# A nanobody against toxin FitB

Target, toxin FitB: MKYLLDTCVISELISKQPNMKVVNFIDSLDQEDVYLSVITIGEIAKGIEKLPSSKRKRELENWLKENLLIDFEGNIIPLDTEILIRWGELSAKLEEIGISSLLWIL

Starting nanobody: EVQLVESGGGLVQAGGSLRLSCAASGSISRIRTWRWYRQAPGKQRELVASITSNGRINYVDSVKGRFTISRDNAENTLYLQMNSLKPEDTAVYYCWDYIFSRPLEDYWGQGTQVTVSS

Folding the sequences together gives this model.
């Protein structure tokens, strides 16, 4: 079975005291079945950039560059223009009928 | 807790070969990246080779063509075959296990000495 991990899962794993249910679930997976999206990568990078300068920020920057991106090369799903256009069209349609927010699953 | 034990180091003459092993215990994670590092006296630790769970392999340029990293997932063991050894390969060699579910934790072995005489 293939899994696309969202930003919330990744954020949990890098937290100081991660939820052990999340950790154990990830431990049960094979790497070939696990994927990240380019949107998730972008949101992780944004979150790290927003941190104040610290040892933790530097550790997370290094982890993103030297571990996450390298280890998941080939398992990062690009989102193409067609997918993003479809998302934009759906979001506008939902706003017209009074649904004022559409959150990415992250 | 993950435990890593390196073995297979020793003294060899230049041009010789050694095979290093790193046995891991205590980890159940299958999403991990194994690495070999080395540290020569008075120098910083440097990456030698890495292998990801999905089989992607990288080497530092100075060992390409001479060293081969491999793993046995059933035995939870990492290997480094070192051929055509040179005196500049003399170092303590360390196994390192990166586990994705605990991305900010480092698991290191105790090291094994490799000494290459001219």
């Amino acid at each position: 079975m293939k899994y696309l991990l969202d930003t919330c899962v990744i954020s949990e794993l890098i937290s100081k005291q991660p939820n052990m249910k999340v950790v154990n679930f990830i431990d049960s997976l094979d790497q070939e079945d696990v994927y990240l999206s380019v949107i998730t990568i972008g949101e992780i990078a944004k979150g790290i950039e927003k941190l104040p300068s610290s040892k933790r920020k530097r550790e997370l920057e290094n982890w993103l560059k030297e571990n996450l991106l390298i280890d998941f090369e080939g398992n990062i799903i690009p989102l193409d223009t067609e997918i993003l256009i479809r998302w934009g069209e759906l979001s506008a349609k939902l706003e017209e009928i009074g649904i004022s927010s559409l959150l990415w699953i992250l | 807790e993950v435990q890593l034990v390196e073995s297979g180091g020793g003294l060899v003459q230049a041009g010789g070969s050694l095979r290093l092993s790193c046995a891991a215990s205590g980890s159940i994670s299958r999403i991990r990246t194994w690495r070999w590092y080395r540290q020569a006296p008075g120098k910083q630790r440097e990456l030698v080779a890495s292998i990801t769970s999905n089989g992607r392999i990288n080497y530092v340029d100075s060992v390409k063509g001479r060293f081969t990293i491999s793993r046995d997932n059933a035995e939870n063991t990492l290997y480094l075959q070192m051929n055509s050894l040179k005196p500049e390969d003399t170092a303590v060699y360390y196994c390192w296990d990166y586990i994705f579910s605990r991305p900010l934790e480092d698991y290191w072995g105790q090291g094994t000495q490799v000494t290459v005489s001219s």

The site was a mostly helical face of FitB. The nanobody's CDR3 lay against a hydrophobic patch that included target residues L5, I10, L13, I14, I26, W63, L68 and F72. CDR1 met the target's stretch from D27 to V34, and CDR2 sat by its Q31 and I70.

Nothing here was measured: the structures were modelled, and each change in binding reflects how a structure prediction model rated that variant's interface. Residues are numbered sequentially along each chain, rather than by an antibody scheme. Substitutions always refer to the nanobody.

## CDR3 position 98 and CDR2

The first design carried Y98->D. The tyrosine had hydrogen-bonded to target W63 and rested against both W63 and N67. This variant was predicted to bind far worse than the starting nanobody, and the model could not place it reliably. Aspartate probably could not cover the surface that the ring had, and it may also have been repelled by the target's nearby D71.

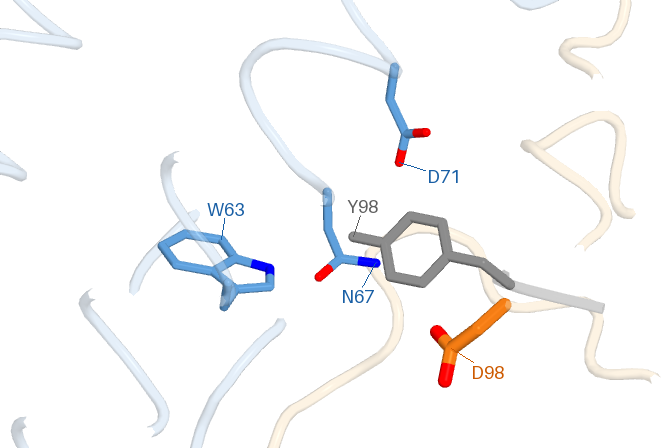
Y98->D beside target W63, N67 and D71, with the old side chain in gray, the new one in orange and the target's residues in blue. Only one of the repeated predictions is pictured each time, with dashes for its possible hydrogen bonds; the text goes by what most predictions agree on, which may be fewer bonds.

The next design combined R56->N with Y98->N, replacing an arginine that hydrogen-bonded to the backbone of target I70 and the same tyrosine. Predicted binding was far worse, with no dependable pose to inspect. Asparagine is uncharged, so avoiding a negative charge at 98 was not enough in this pair, although the loss of the arginine may have contributed.

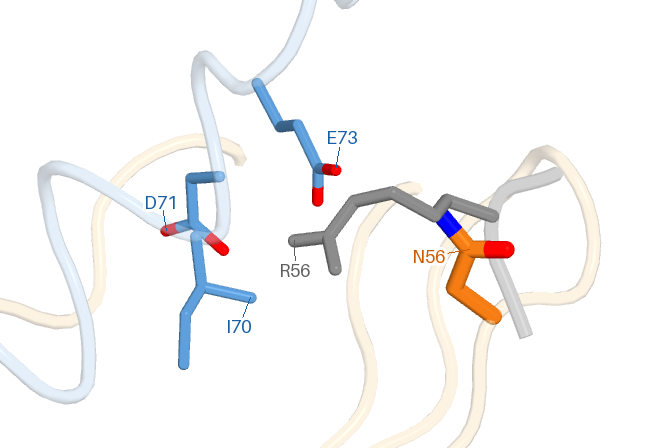
R56->N near target I70, D71 and E73.

N54->D was then paired with Y98->I. N54, in CDR2, had only grazed target Q31 and N75, while Y98 had its contacts with W63 and N67. This design too was predicted to bind far worse, and its position on the target was uncertain. A branched aliphatic side chain may be a poor stand-in for a flat ring, but the new aspartate near the target's acidic residues could also have been responsible.

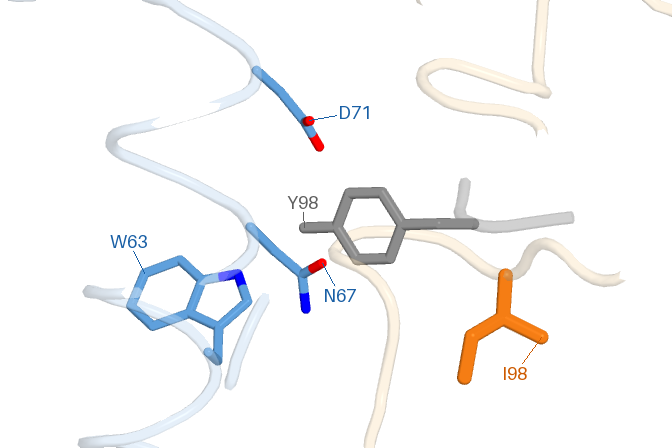
Y98->I, overlaid on the earlier design's pose, with target W63, N67 and D71.

T52->L changed a CDR2 threonine that made only glancing contact with target Q31 and D71. The variant was predicted to bind better and became the best design so far. The leucine just brushed target I70 and D71, while nanobody R35 lost its salt bridge to D71 and its hydrogen bonds to N67 and the E66 backbone. These contacts did not readily explain the gain, though a larger nonpolar side chain beside I70 may have helped the loop settle. L52 was carried forward.

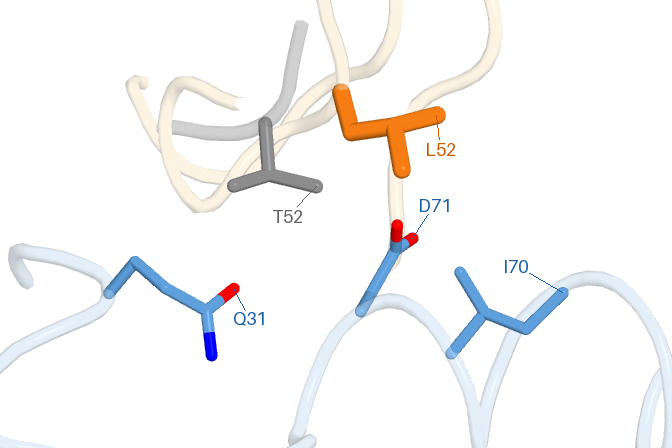
T52->L among target Q31, I70 and D71.

## CDR1 and the CDR3 loop

R30->K and D106->E were tested together. R30, in CDR1, had lain against target D30, formed a salt bridge with it and hydrogen-bonded to the backbone of target S28; D106, in CDR3, had no stable contact with FitB. Predicted binding was about the same as for the best design so far, and neither substitution was kept. The lysine retained only the salt bridge, and E106 likewise made no stable contact. The positive charge seemed to matter more than the arginine's other interactions.

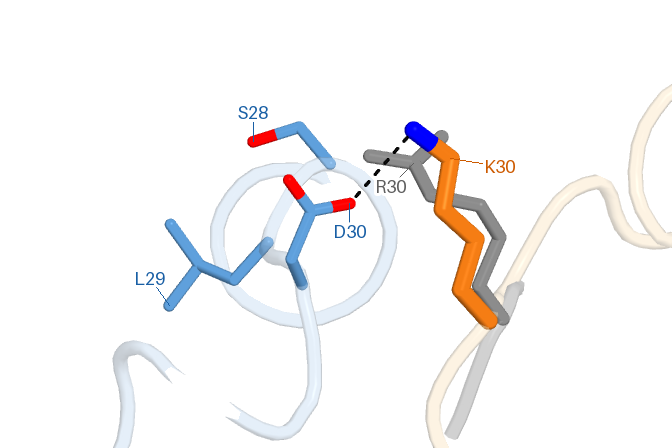
R30->K next to target S28, L29 and D30.

P103->V replaced the CDR3 proline that sat against target L13, I14 and W63. The prediction hardly moved, so the proline stayed. Valine touched the same residues, which suggested that a compact nonpolar side chain could do the job without proline's backbone constraint.

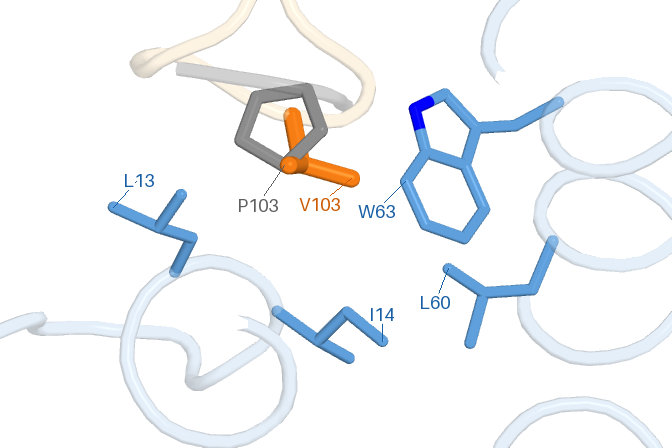
P103->V with target L13, I14, L60 and W63.

In CDR1, I31->V shortened a side chain that had been in contact with target L29, D30 and Q31. The design was predicted to bind worse. Valine reached only L29, so the additional carbon of isoleucine was probably needed to fill the space along this part of the target.

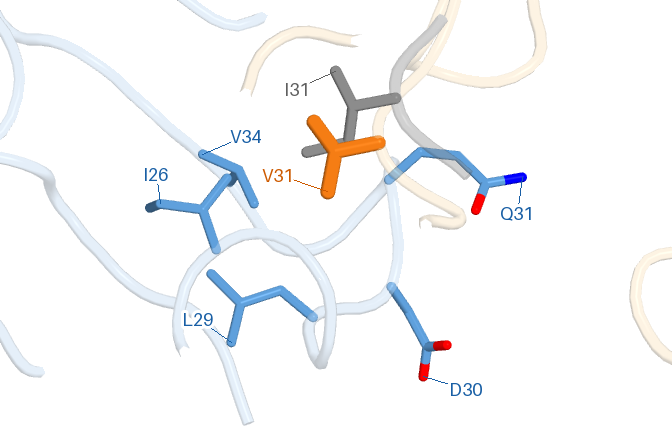
I31->V facing target I26, L29, D30, Q31 and V34.

## CDR2 and its neighboring loops

R30->K returned alongside R56->K. In the best design so far, R30 had its contacts with target S28 and D30, and R56 now formed a salt bridge with target E73. The double lysine variant was predicted to bind about equally well and was not adopted. Both salt bridges survived, consistent with these acidic target residues accepting either long, basic side chain.

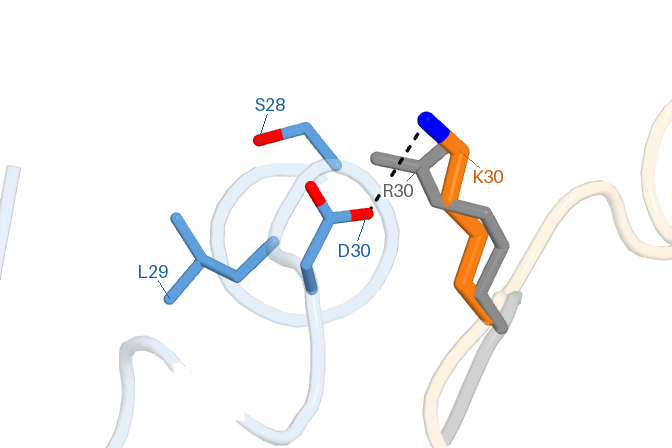
R30->K by target S28, L29 and D30.

Another design joined N54->L with F100->G. N54 by now hydrogen-bonded to the backbone of target I70, and F100, in CDR3, was nestled among target L5, I10, L13, I26, L68 and F72. The pair was predicted to bind far worse and yielded no trustworthy pose. Glycine would leave that hydrophobic pocket empty and loosen the loop, making it the likelier cause. However, a leucine side chain cannot hydrogen-bond as N54 did, and the two effects were not separated.

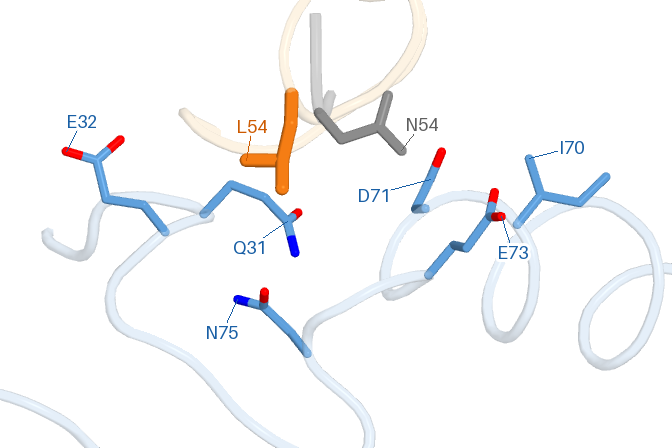
N54->L, overlaid on the earlier design's pose, with target Q31, E32, I70, D71, E73 and N75.

S53->A came with Y98->N. The CDR2 serine had touched and hydrogen-bonded to target Q31, while the tyrosine hydrogen-bonded to target W63 and leaned on N67. The model predicted far worse binding and again found no convincing placement. Alanine lacks the serine's hydroxyl, but the result also fitted a pattern: every design so far without a ring at 98 had fared badly.

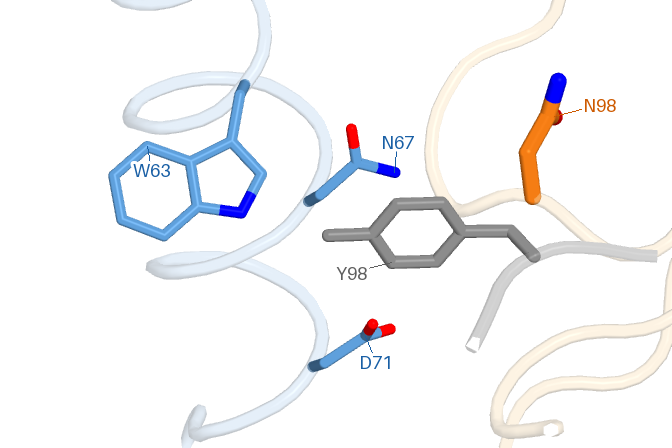
Y98->N, overlaid on the earlier design's pose, near target W63, N67 and D71.

L52->R and I99->N altered two residues with only marginal contacts, L52 with target I70 and D71, and I99 with target D27. Together they were predicted to bind worse. Yet the arginine lay against D71 and hydrogen-bonded to the backbone of I70, D71 and E73, and the asparagine hydrogen-bonded to D27. Nanobody R30 and R35 gained hydrogen bonds to the target's backbone, and nanobody I31 gained contact with target I26 while losing D30. The added contacts did not account for the decline. One possibility is that the new bonds failed to repay the cost of taking polar groups out of water.

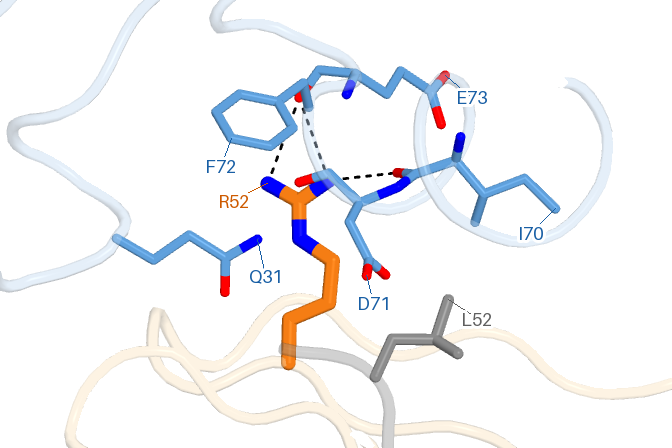
L52->R with target Q31, I70, D71, F72 and E73.

## CDR1 and the hydrophobic face of CDR3

R30->Y was combined with I31->V. The arginine had engaged target S28 and D30, and the isoleucine target L29, D30 and Q31. Predicted binding was worse than for the best design so far. Both new residues touched only L29, the salt bridge to D30 was gone, and nanobody S53 lost its hydrogen bond to target Q31. Since I31->V had been unfavorable by itself, the tyrosine's share of the loss was unclear.

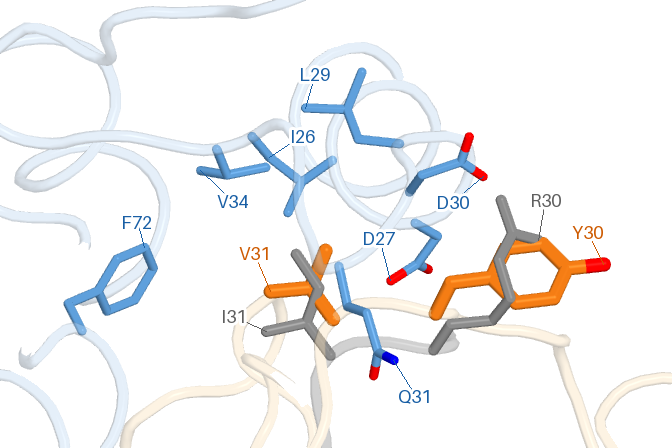
R30->Y and I31->V with target I26, D27, L29, D30, Q31, V34 and F72.

I28->T and Y98->H followed. I28, in CDR1, had scarcely reached target D27, and Y98 had its hydrogen bond to target W63 and its contact with N67. This combination was predicted to bind better, and both substitutions were carried forward in the new best design so far. T28 remained at the fringe of D27, and H98 rested on N67 without the bond to W63. Histidine keeps a flat aromatic ring, which may be why it was tolerated where aspartate, asparagine and isoleucine appeared not to be. The contacts did not explain the improvement, and neither substitution was tested alone.

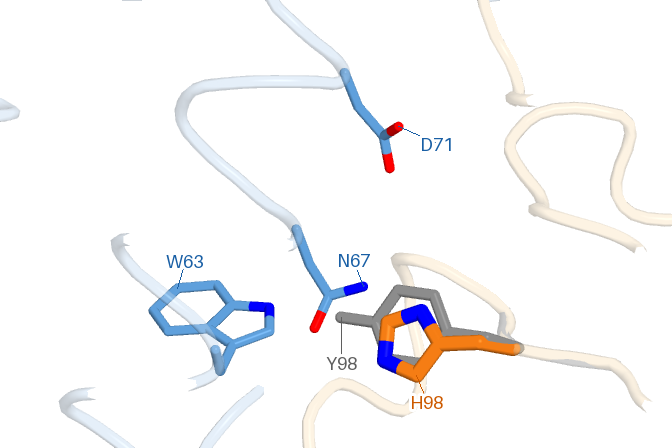
Y98->H beside target W63, N67 and D71.

S29->G was paired with D106->E. The CDR1 serine had lain against target D27, whereas D106 still had no lasting contact. The design was predicted to bind much as before and was set aside. Glycine only skimmed D27, E106 did not engage the target, and nanobody L104 picked up contact with target W63. The serine's contact apparently contributed little.

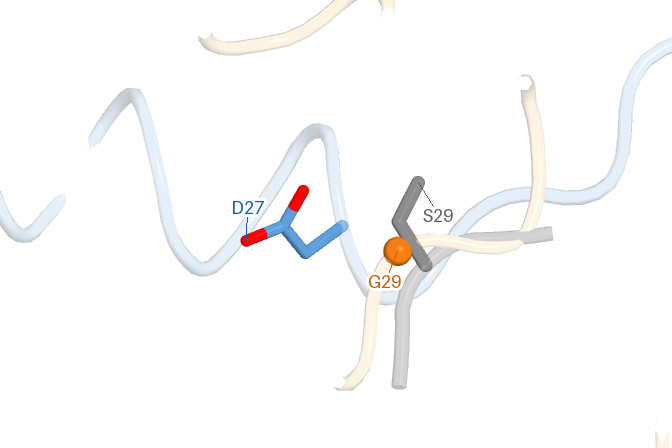
S29->G next to target D27.

S29->I and F100->Y changed that serine by target D27 and the phenylalanine enclosed by target L5, I10, L13, I26, L68 and F72. Far worse binding was predicted, and no reliable pose emerged. Tyrosine would push a hydroxyl into a nonpolar pocket, a plausible cause, although a bulky isoleucine beside D27 could also have interfered.

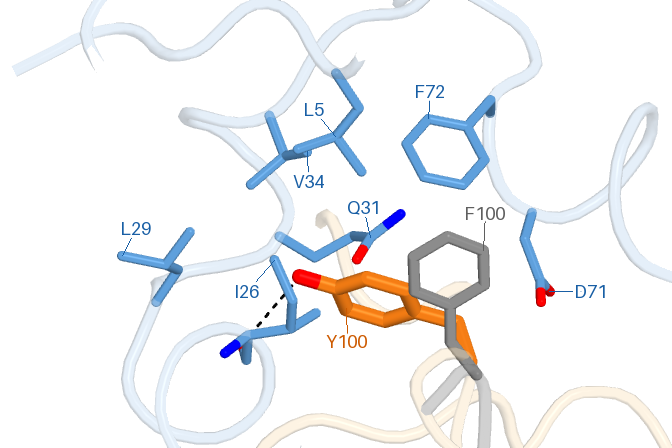
F100->Y with target L5, I26, L29, Q31, V34, D71 and F72.

S29->G was also tested alone, again removing the side chain that lay against target D27. Predicted binding was essentially unchanged, and the serine was retained. The glycine had little contact with D27. Nanobody L52 and L104 gained contact with target I70 and W63 respectively, while nanobody S101 lost target V23. This supported the view that position 29 did not need a side chain.

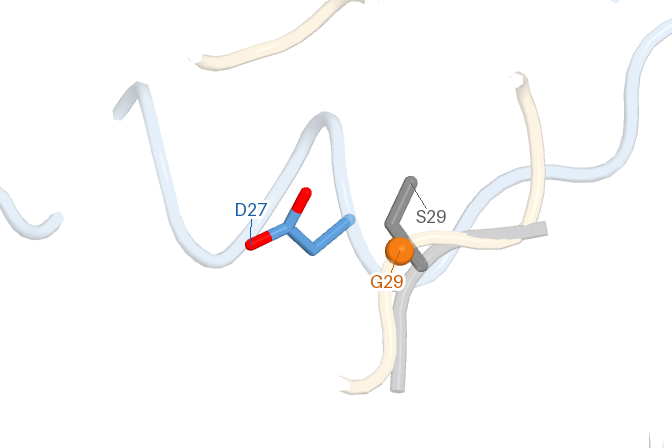
S29->G and target D27.

P103->L put a longer side chain where the proline met target L13, I14 and W63. It was predicted to bind worse than the best design so far. Leucine touched the same residues and nanobody L52 gained contact with target I70, so the contacts gave no clear reason. Given that valine had been tolerated in an earlier background, leucine may have been too large for this spot or less suited to the loop's shape.

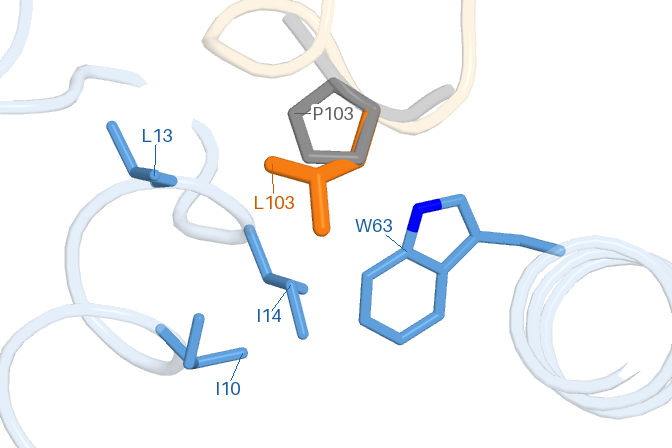
P103->L against target I10, L13, I14 and W63.

## The whole interface

The best design overall carried I28->T, T52->L and Y98->H. It was predicted to bind far better than the starting nanobody, with moderate confidence in the modelled interface.

Its sequence: EVQLVESGGGLVQAGGSLRLSCAASGSTSRIRTWRWYRQAPGKQRELVASILSNGRINYVDSVKGRFTISRDNAENTLYLQMNSLKPEDTAVYYCWDHIFSRPLEDYWGQGTQVTVSS

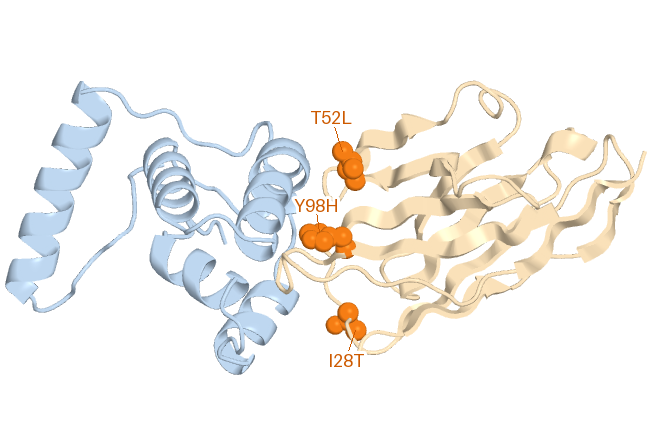
The final complex, with FitB in pale blue, the nanobody in pale orange and the side chains that differ from the start as orange spheres.

## What FitB wants from a binder

The predictions favored a hydrophobic CDR3 centered on F100, which filled the pocket lined by target L5, I10, L13, I26, L68 and F72. They also favored a compact nonpolar residue at 103, proline or valine, against target L13, I14 and W63, and an aromatic ring at 98, histidine or tyrosine, against target N67. Nanobody S101 and L104 added contacts but were never varied.

Around that core, the models favored isoleucine at nanobody position 31 and leucine over threonine at 52. Arginine or lysine served at 30 and 56, opposite target D30 and E73. Nanobody S53 and N54 supplied hydrogen bonds in the best design, though their individual value was not isolated. Glycine at 29 and glutamate at 106 made little predicted difference.

The clearest things to avoid, on these predictions, were aspartate at 98, valine at 31 and leucine at 103. Glycine or tyrosine at 100, asparagine or isoleucine at 98, and arginine at 52 also looked unfavorable, but each was seen only alongside another substitution.